Side-chain swaps in a minibinder against a bacterial O-methyltransferase domain

The target is a bacterial protein containing an O-methyltransferase domain, and the chain used here may be only one domain of it. The site considered lies on its N-terminal helix and on a helix much later in the chain, together with the loops on either side of that later helix.

Target sequence: MRECFLHLTAAVKKGGTATSDEGTVSHDNPVWVAFARSMAPMMYLPAQLLAGLVGGDGGDPQKPLRVLDVAAGHGVFGIAVAQKYPRAHVTALDWGNVLAVAAENAAAAGVADRHALLPGSAFDLDWGGPYDAVLLTNFLHHFDLPTCTLLAKKARAALAPGGRAVTLEFVPNSDRVTPPPTAAFALTMLATTARGDAYTFAEYEPVFRDAGFARSEFHPLPPTTQQAVVSFVT

The starting binder, a helical minibinder of 73 residues: QRLSPEELVDRFIDALRRGDYEGADELLERLREYMSPVELLRAARQAVLRHPDEEDRILFARHFARFFMDGRF

Structure prediction before any mutation:
Amino acid sequence: MRECFLHLTAAVKKGGTATSDEGTVSHDNPVWVAFARSMAPMMYLPAQLLAGLVGGDGGDPQKPLRVLDVAAGHGVFGIAVAQKYPRAHVTALDWGNVLAVAAENAAAAGVADRHALLPGSAFDLDWGGPYDAVLLTNFLHHFDLPTCTLLAKKARAALAPGGRAVTLEFVPNSDRVTPPPTAAFALTMLATTARGDAYTFAEYEPVFRDAGFARSEFHPLPPTTQQAVVSFVT
Amino acid sequence: QRLSPEELVDRFIDALRRGDYEGADELLERLREYMSPVELLRAARQAVLRHPDEEDRILFARHFARFFMDGRF
Repeated sequence: MRECFLHLTAAVKKGGTATSDEGTVSHDNPVWVAFARSMAPMMYLPAQLLAGLVGGDGGDPQKPLRVLDVAAGHGVFGIAVAQKYPRAHVTALDWGNVLAVAAENAAAAGVADRHALLPGSAFDLDWGGPYDAVLLTNFLHHFDLPTCTLLAKKARAALAPGGRAVTLEFVPNSDRVTPPPTAAFALTMLATTARGDAYTFAEYEPVFRDAGFARSEFHPLPPTTQQAVVSFVT
Repeated sequence: QRLSPEELVDRFIDALRRGDYEGADELLERLREYMSPVELLRAARQAVLRHPDEEDRILFARHFARFFMDGRF
């Protein structure tokens, strides 16, 4: 936790803002490649837990799934889905230089044949589809709520009927200061981004509702310090 | 004791801005004496929101995170 927190602060500061046209700095900035490589080991357990939320049908391992991994970074979350569901196909959306890291990790995990790359900006690209699930992992905290709604609308448009968005974030309680690790992360976002924060479930729920999702669920992920928001098309 | 938690955090940021890191650490130690971790995080959040200058926010977040994560809270 301590080292991750300090490295995240330094990486975000060096990478600048994560908004629209400032994304060109993120596009060419090698700090995101280094960040993706350094964070991957810490995300293995959250990724395994999150993968269980993607399938939804009691964990049938033979379930065929088409999954979009938005802002995939190191790729660990999409890769974990492909590992849990042998018939899942994952598309990783990120900058091309960052996706090289995801591709390396997918190959090392033995899932390269079910792992595709979609290079570019999440804001500019057609996300394709339809998908059964869209992953929004450690992504939305970079942006303000109107921007989160824009991205949720893109996720909704990319989902098949019966699909879901699966969001992994630091989601504090309504007091915004508990649990303390989540609140400390929120402070880092407020200090180092123009528009980022750690948003509560009460804030995420209307984001996805206004984007056209029928309902959302809040899922703590013990023993990790993160939480999931699962939003359903129907 | 005469200053509110918010005033002490503001003084901490001012000390960092002036390069008085030793004075900033002393102020943070004083905050720790008066406040639970939850109370301190609440005061810290309000202080960051009151300080629009990005450099000040980054300085604050870095020094605060070090104290908080070192188990001093």

All structures here are computed rather than measured, so every effect on binding should be read as a prediction. Each step applies one or more swaps to the best design so far, called the parent, and is compared with it. Swaps always refer to the binder. At the outset, the model cannot place the binder on the target with confidence.

The first step, p.Glu54Gln, makes the binder more likely to bind, by the model. The design now settles into a pose, with Gln54 of helix 4 just brushing the target's Ala191, Thr192 and Thr193. Glutamine keeps the size of glutamate but trades its charge for an amide that can donate hydrogen bonds, which may suit the backbone carbonyls at the end of a target helix. The variant becomes the parent.

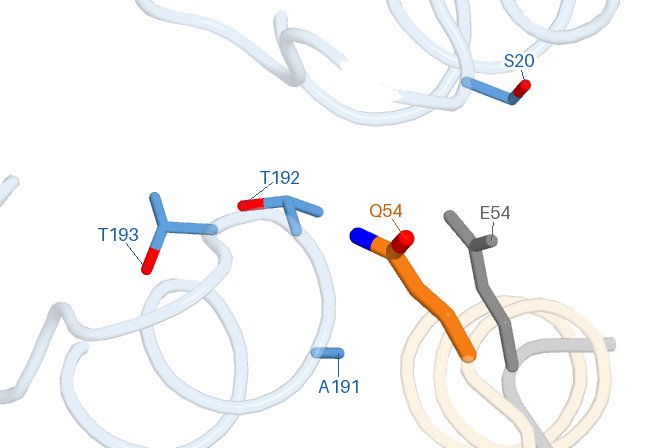
The swap p.Glu54Gln beside target Ala191, Thr192 and Thr193, with the old side chain in gray, the new one in orange and target residues in blue. Only one of the repeated predictions is pictured each time, with dashes for its possible hydrogen bonds; the text counts only contacts that most of the models share.

Next come p.Ala44Tyr, p.Arg45Gly and p.Arg57Ala, which together leave binding far less likely in the model. No reliable pose remains. In the parent, Ala44 of helix 3 rests on the target's Leu187, while Arg45 lies against target Arg176 and Leu190 and forms a salt bridge with Asp197. Arg57, in helix 4, donates a hydrogen bond to the backbone of target Leu190 and leans on Ala191. Removing both arginines takes away those polar links, glycine may weaken the helix, and tyrosine may crowd the interface. The causes cannot be separated, and the parent stays.

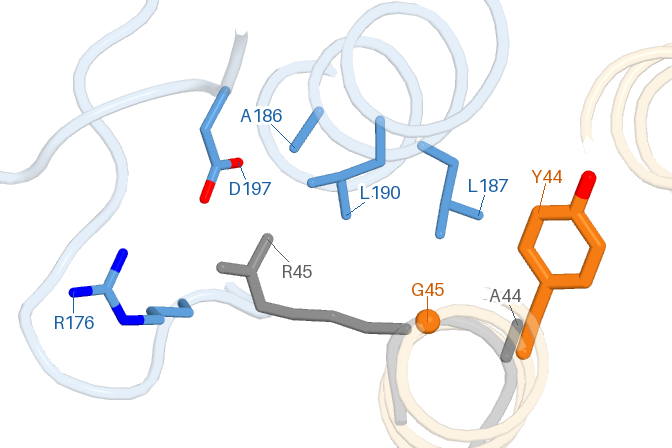
The swaps p.Arg45Gly and p.Ala44Tyr near target Arg176, Leu187, Leu190 and Asp197, with the variant laid onto the parent's pose.

With p.Gln1Ser, the modelled likelihood of binding is about the same. Neither side chain at the binder's N-terminus makes lasting contact with the target. Binder Val38 picks up a contact with target Thr178, to no evident benefit, and the swap is dropped.

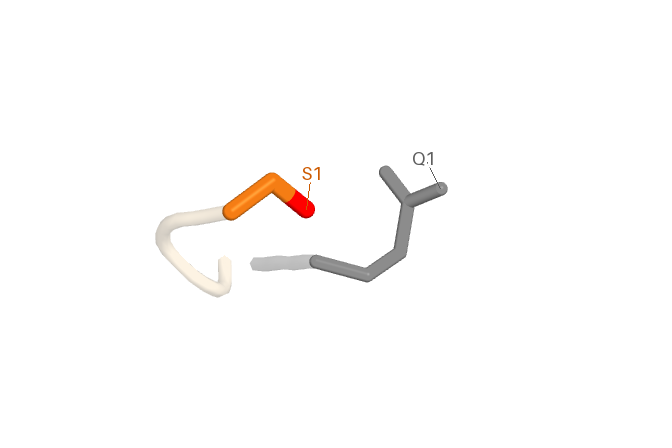
The swap p.Gln1Ser, with no target residue near enough to be drawn.

At the other end of the chain, p.Phe73Met leaves the prediction essentially unchanged. Neither phenylalanine nor methionine engages the target steadily from this terminal position, and the parent is retained.

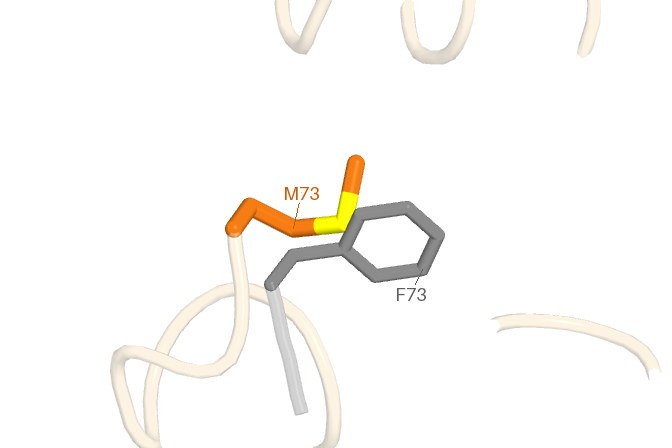
The swap p.Phe73Met, with no target residue within drawing range.

The pair p.Ala61Val and p.Phe68Leu, both in helix 4, yields a design far more likely to bind, by the model. Ala61 only grazes the target's Leu187 and Ala191, whereas Val61 sits against both and also reaches Leu8. Its added methyl groups plausibly fill a hydrophobic gap between the two target helices. Leu68 meets target Met1, replacing the faint contact of Phe68 with Pro180. Elsewhere, binder Gln54 gains a hydrogen bond to the backbone of target Ala191, and binder Arg62 leaves target Thr9. Neither swap can be credited alone, and both are carried forward.

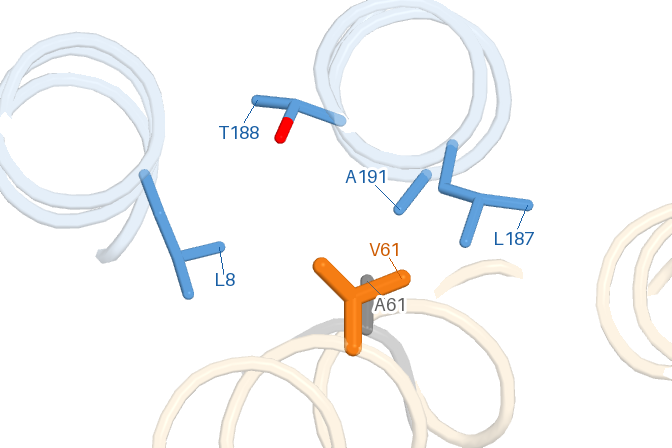
The swap p.Ala61Val among target Leu8, Leu187, Thr188 and Ala191.

By the model, p.Val38Glu in helix 3 makes binding more likely again. Val38 lies on the target's Val177 and Thr178, while Glu38 lies against Asp175. Two neighbouring acids should repel, so this contact does not explain the gain. The pose also shifts: binder Pro37 meets target Val177, Leu41 moves from target Pro180 and Ala183 to Leu187, and Val48 reaches target Ala191, while binder Arg42 loses Val177. The benefit may come from this reseating of helix 3. Glu38 enters the parent.

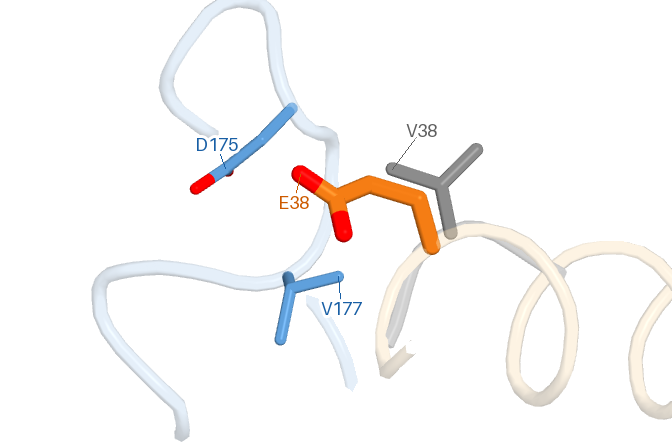
The swap p.Val38Glu near target Asp175 and Val177, with the old binder laid onto the new pose.

After p.Arg62Ser in helix 4, the binder is predicted to be far less likely to bind. Arg62 rests on Leu6 of the target's N-terminal helix, but serine makes only a glancing contact with Thr9. Binder Met69 also loses target Pro180, although Ile58 gains target Val12. The long arm of arginine may help brace helix 4, and serine is a poorer helix former, but the contacts alone hardly account for so large a fall. Arg62 stays.

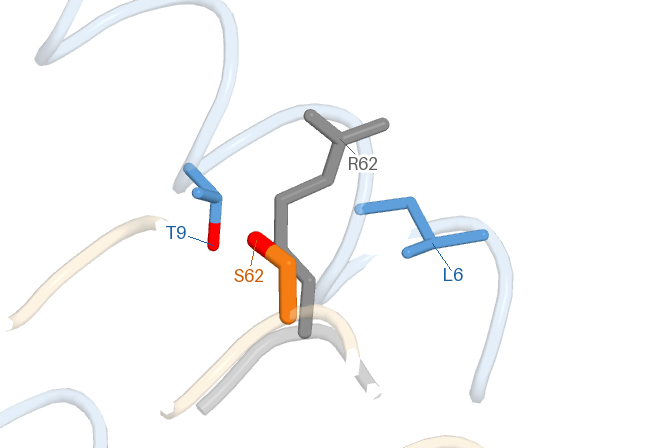
The swap p.Arg62Ser beside target Leu6 and Thr9.

Combining p.Glu38Tyr, p.Gln54Met and p.Met69Val lowers the modelled likelihood of binding. Tyr38 leaves the target's Asp175 for Thr178 and Pro180. Met54 lies more closely on target Ala191 and Thr192 than Gln54 does in this parent, but has no amide to offer their backbone. Val69 contacts target Phe5, where Met69 covered Pro180 and Pro181. The pose shifts, reversing the changes at binder positions 37, 41, 42 and 48 that came with Glu38. Relieving a like-charge pair and adding hydrophobic groups is not enough here, and the set is discarded without any one swap being singled out.

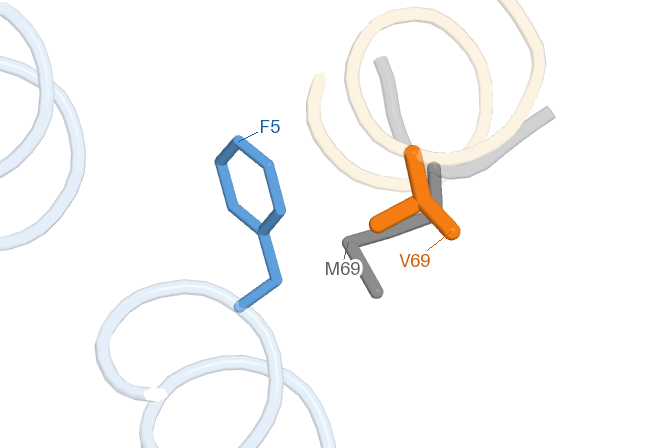
The swap p.Met69Val next to target Phe5, with the old binder laid onto the new pose.

A step with p.Pro37Leu, p.Ala44Met and p.Ala65His gives a design more likely to bind, by the model. Leu37 lies on the target's Pro180, where Pro37 met Val177. Met44 firms up the faint contact of Ala44 with target Leu187. In helix 4, His65 keeps the contact that alanine had with target Ala184 and adds hydrogen bonds to that residue's backbone and to Thr188, so its ring serves both packing and polar roles. As the pose shifts, binder Leu41 returns from target Leu187 to Pro180 and Ala183, and Arg42 regains target Val177. Binder Glu38 leaves target Asp175, and Val48 leaves target Ala191. All three swaps pass into the parent, sharing the credit.

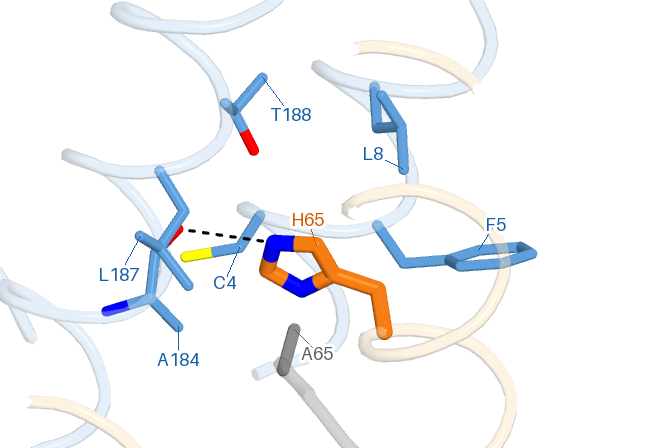
The swap p.Ala65His among target Cys4, Phe5, Leu8, Ala184, Leu187 and Thr188.

The model rates p.Gln54Tyr as less likely to bind. Gln54 hydrogen-bonds to the backbone of the target's Ala191, whereas the longer tyrosine bonds to the backbone of Ala194, farther along the chain. The two bonds appear not to be interchangeable, perhaps because a flexible amide fits the helix end better than a rigid ring. Glutamine is kept.

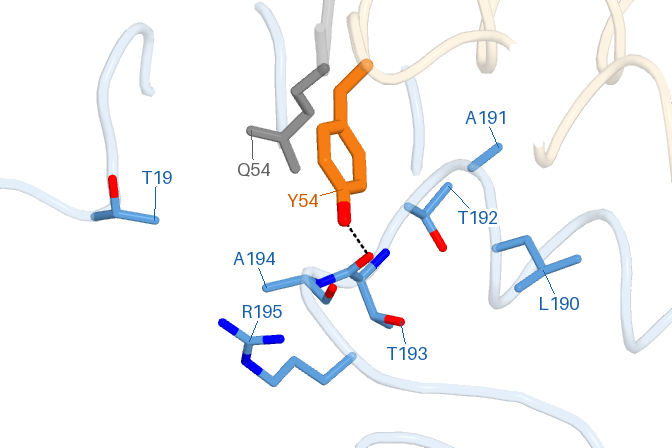
The swap p.Gln54Tyr beside the target stretch from Leu190 to Arg195.

For p.Glu38Asn, the predicted chance of binding stays about level. Both side chains rest against the target's Val177, suggesting that a negative charge is not required here in the current pose. The parent keeps Glu38.

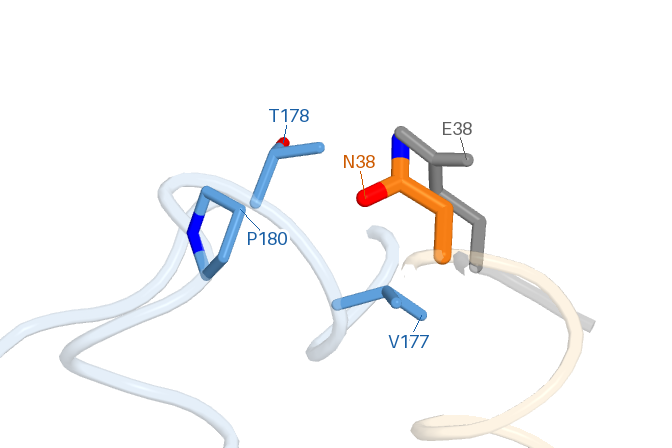
The swap p.Glu38Asn near target Val177, Thr178 and Pro180.

Together, p.Leu49Gln, p.Arg57Glu and p.Arg62Asn make the binder far less likely to bind, by the model. Gln49 in helix 3 still lies on the target's Leu190, but is a more polar partner for it than leucine. Glu57 keeps the contact with target Ala191 yet loses the hydrogen bond to the Leu190 backbone, as expected when a carboxylate replaces a donor. Asn62 bonds to target Thr9, where Arg62 only skimmed Leu8 and Val12. That bond does not compensate, nor do new contacts from binder Val48, Ile58 and Val61. The result agrees with the earlier losses on replacing these arginines, though it isolates neither, and the parent stands.

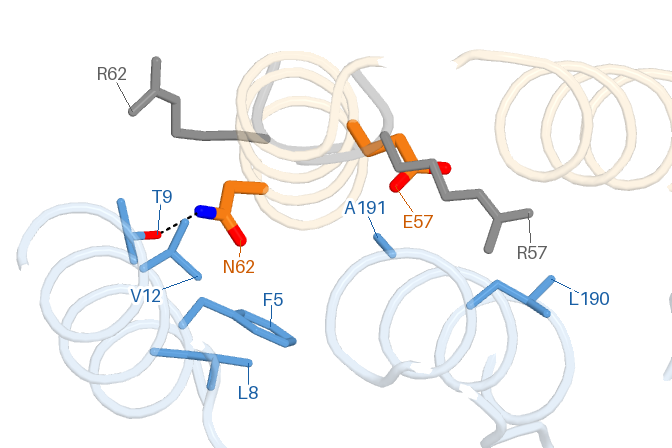
The swaps p.Arg57Glu and p.Arg62Asn with target Leu8, Thr9, Val12, Leu190 and Ala191.

Binding becomes far less likely in the model with p.Val61Phe. Like valine, the ring touches the target's Leu187 and Ala191, but it gives up Leu8 for Val12 and Thr188. Binder His65 trades its hydrogen bond to the backbone of target Ala184 for one to the backbone of Phe5, and binder Ile58 loses target Ala191. Phenylalanine is probably too large for this space and displaces its neighbours. Val61 remains.

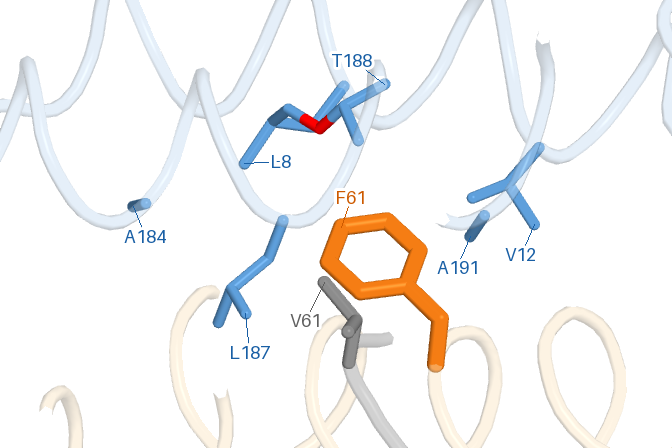
The swap p.Val61Phe among target Leu8, Val12, Ala184, Leu187, Thr188 and Ala191.

The conservative swap p.Met44Leu reduces the computed likelihood of binding. Both residues lie against the target's Leu187, and binder Arg62 even gains a contact with target Val12, so the contacts do not explain the loss. Unbranched methionine may simply adapt better to the available space, and it is retained.

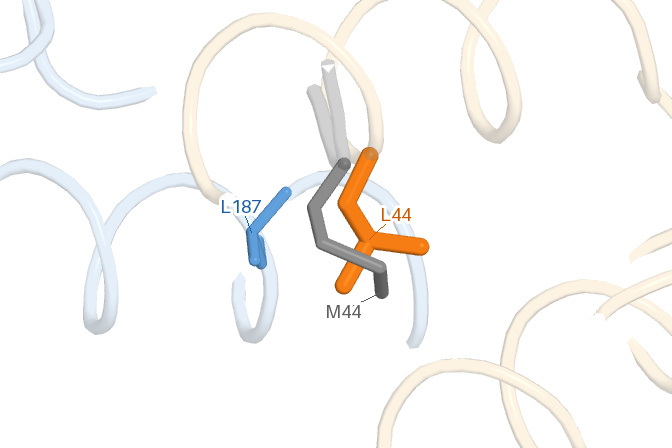
The swap p.Met44Leu against target Leu187.

With p.Arg45Tyr, the design is less likely to bind, by the model. Tyrosine removes the like-charge pairing with the target's Arg176 and spreads over Ala186, Leu187, Leu190 and Asp197, while binder Val48, Ile58 and Val61 add contacts of their own. However, the salt bridge to target Asp197 becomes an ordinary hydrogen bond. The charge pair seems to be worth more than the extra packing, and Arg45 stays.

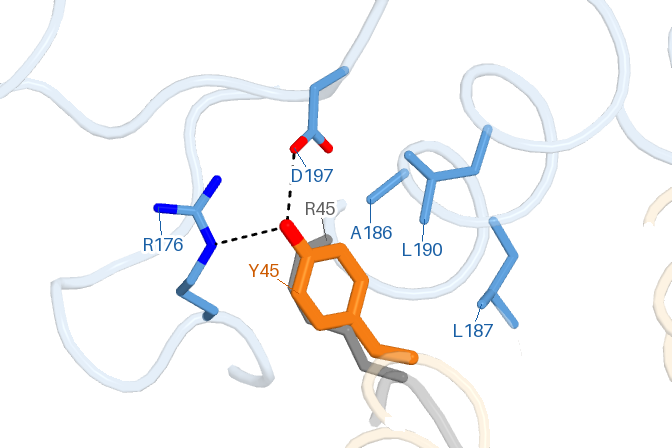
The swap p.Arg45Tyr among target Arg176, Ala186, Leu187, Leu190 and Asp197.

The swaps p.His51Thr, p.Gly71Asn and p.Phe73Met jointly make binding more likely, by the model. Position 51 lies in the loop between helices 3 and 4, position 71 at the end of helix 4 and position 73 at the C-terminus. None holds a steady target contact before or after, so the contacts leave the gain unexplained, and an effect on the binder's own fold is only a possibility. Met73 alone made no clear difference in an earlier parent. All three are kept.

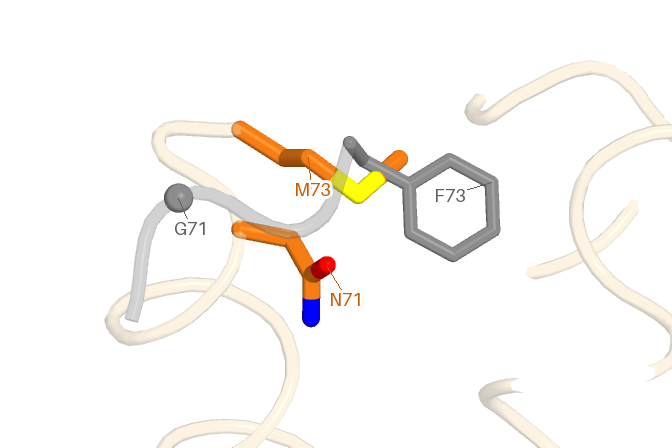
The swaps p.Phe73Met and p.Gly71Asn, with the old binder laid onto the new pose and no target residue close enough to be drawn.

This variant is the best design overall. It has a confidently predicted interface and, by the model, is far more likely to bind than the starting design. It carries p.Pro37Leu, p.Val38Glu, p.Ala44Met, p.His51Thr, p.Glu54Gln, p.Ala61Val, p.Ala65His, p.Phe68Leu, p.Gly71Asn and p.Phe73Met.

Final sequence: QRLSPEELVDRFIDALRRGDYEGADELLERLREYMSLEELLRAMRQAVLRTPDQEDRILFVRHFHRFLMDNRM

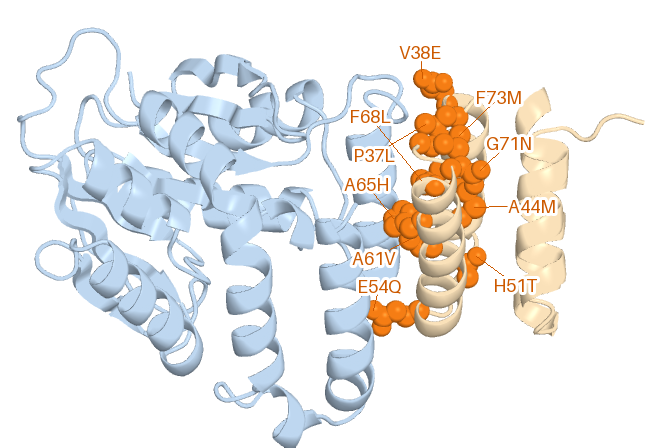
The whole final complex, with the target in pale blue, the binder in pale orange and side chains that differ from the start as orange spheres.

For this target, the predictions favor hydrophobic side chains of moderate size along binder helices 3 and 4. Met44, Val61 and Phe64 surround the target's Leu187, while Val48 and Leu49 cover its Leu190, and Ile58 joins Val61 on its Ala191. At one edge, binder Leu37, Glu38, Leu41 and Arg42 lie over the target surface from Val177 to Ala184, with asparagine serving about as well as glutamate at 38. Binder Met69 reaches target Met1.

The predictions also favor specific polar links around that core: binder Arg45 to target Asp197, Arg57 to the target's Leu190 backbone, Gln54 to its Ala191 and Thr192 backbone, and His65 to its Ala184 backbone and Thr188. The support for Arg57 and His65 comes only from combined swaps. Arg62 is worth keeping despite its shifting contacts. The model disfavors phenylalanine at 61, serine at 62, leucine at 44, tyrosine at 45, and tyrosine or glutamate at 54. Above all, avoid enlarging a side chain for extra packing when doing so costs a salt bridge or a well-placed hydrogen bond to the target's backbone.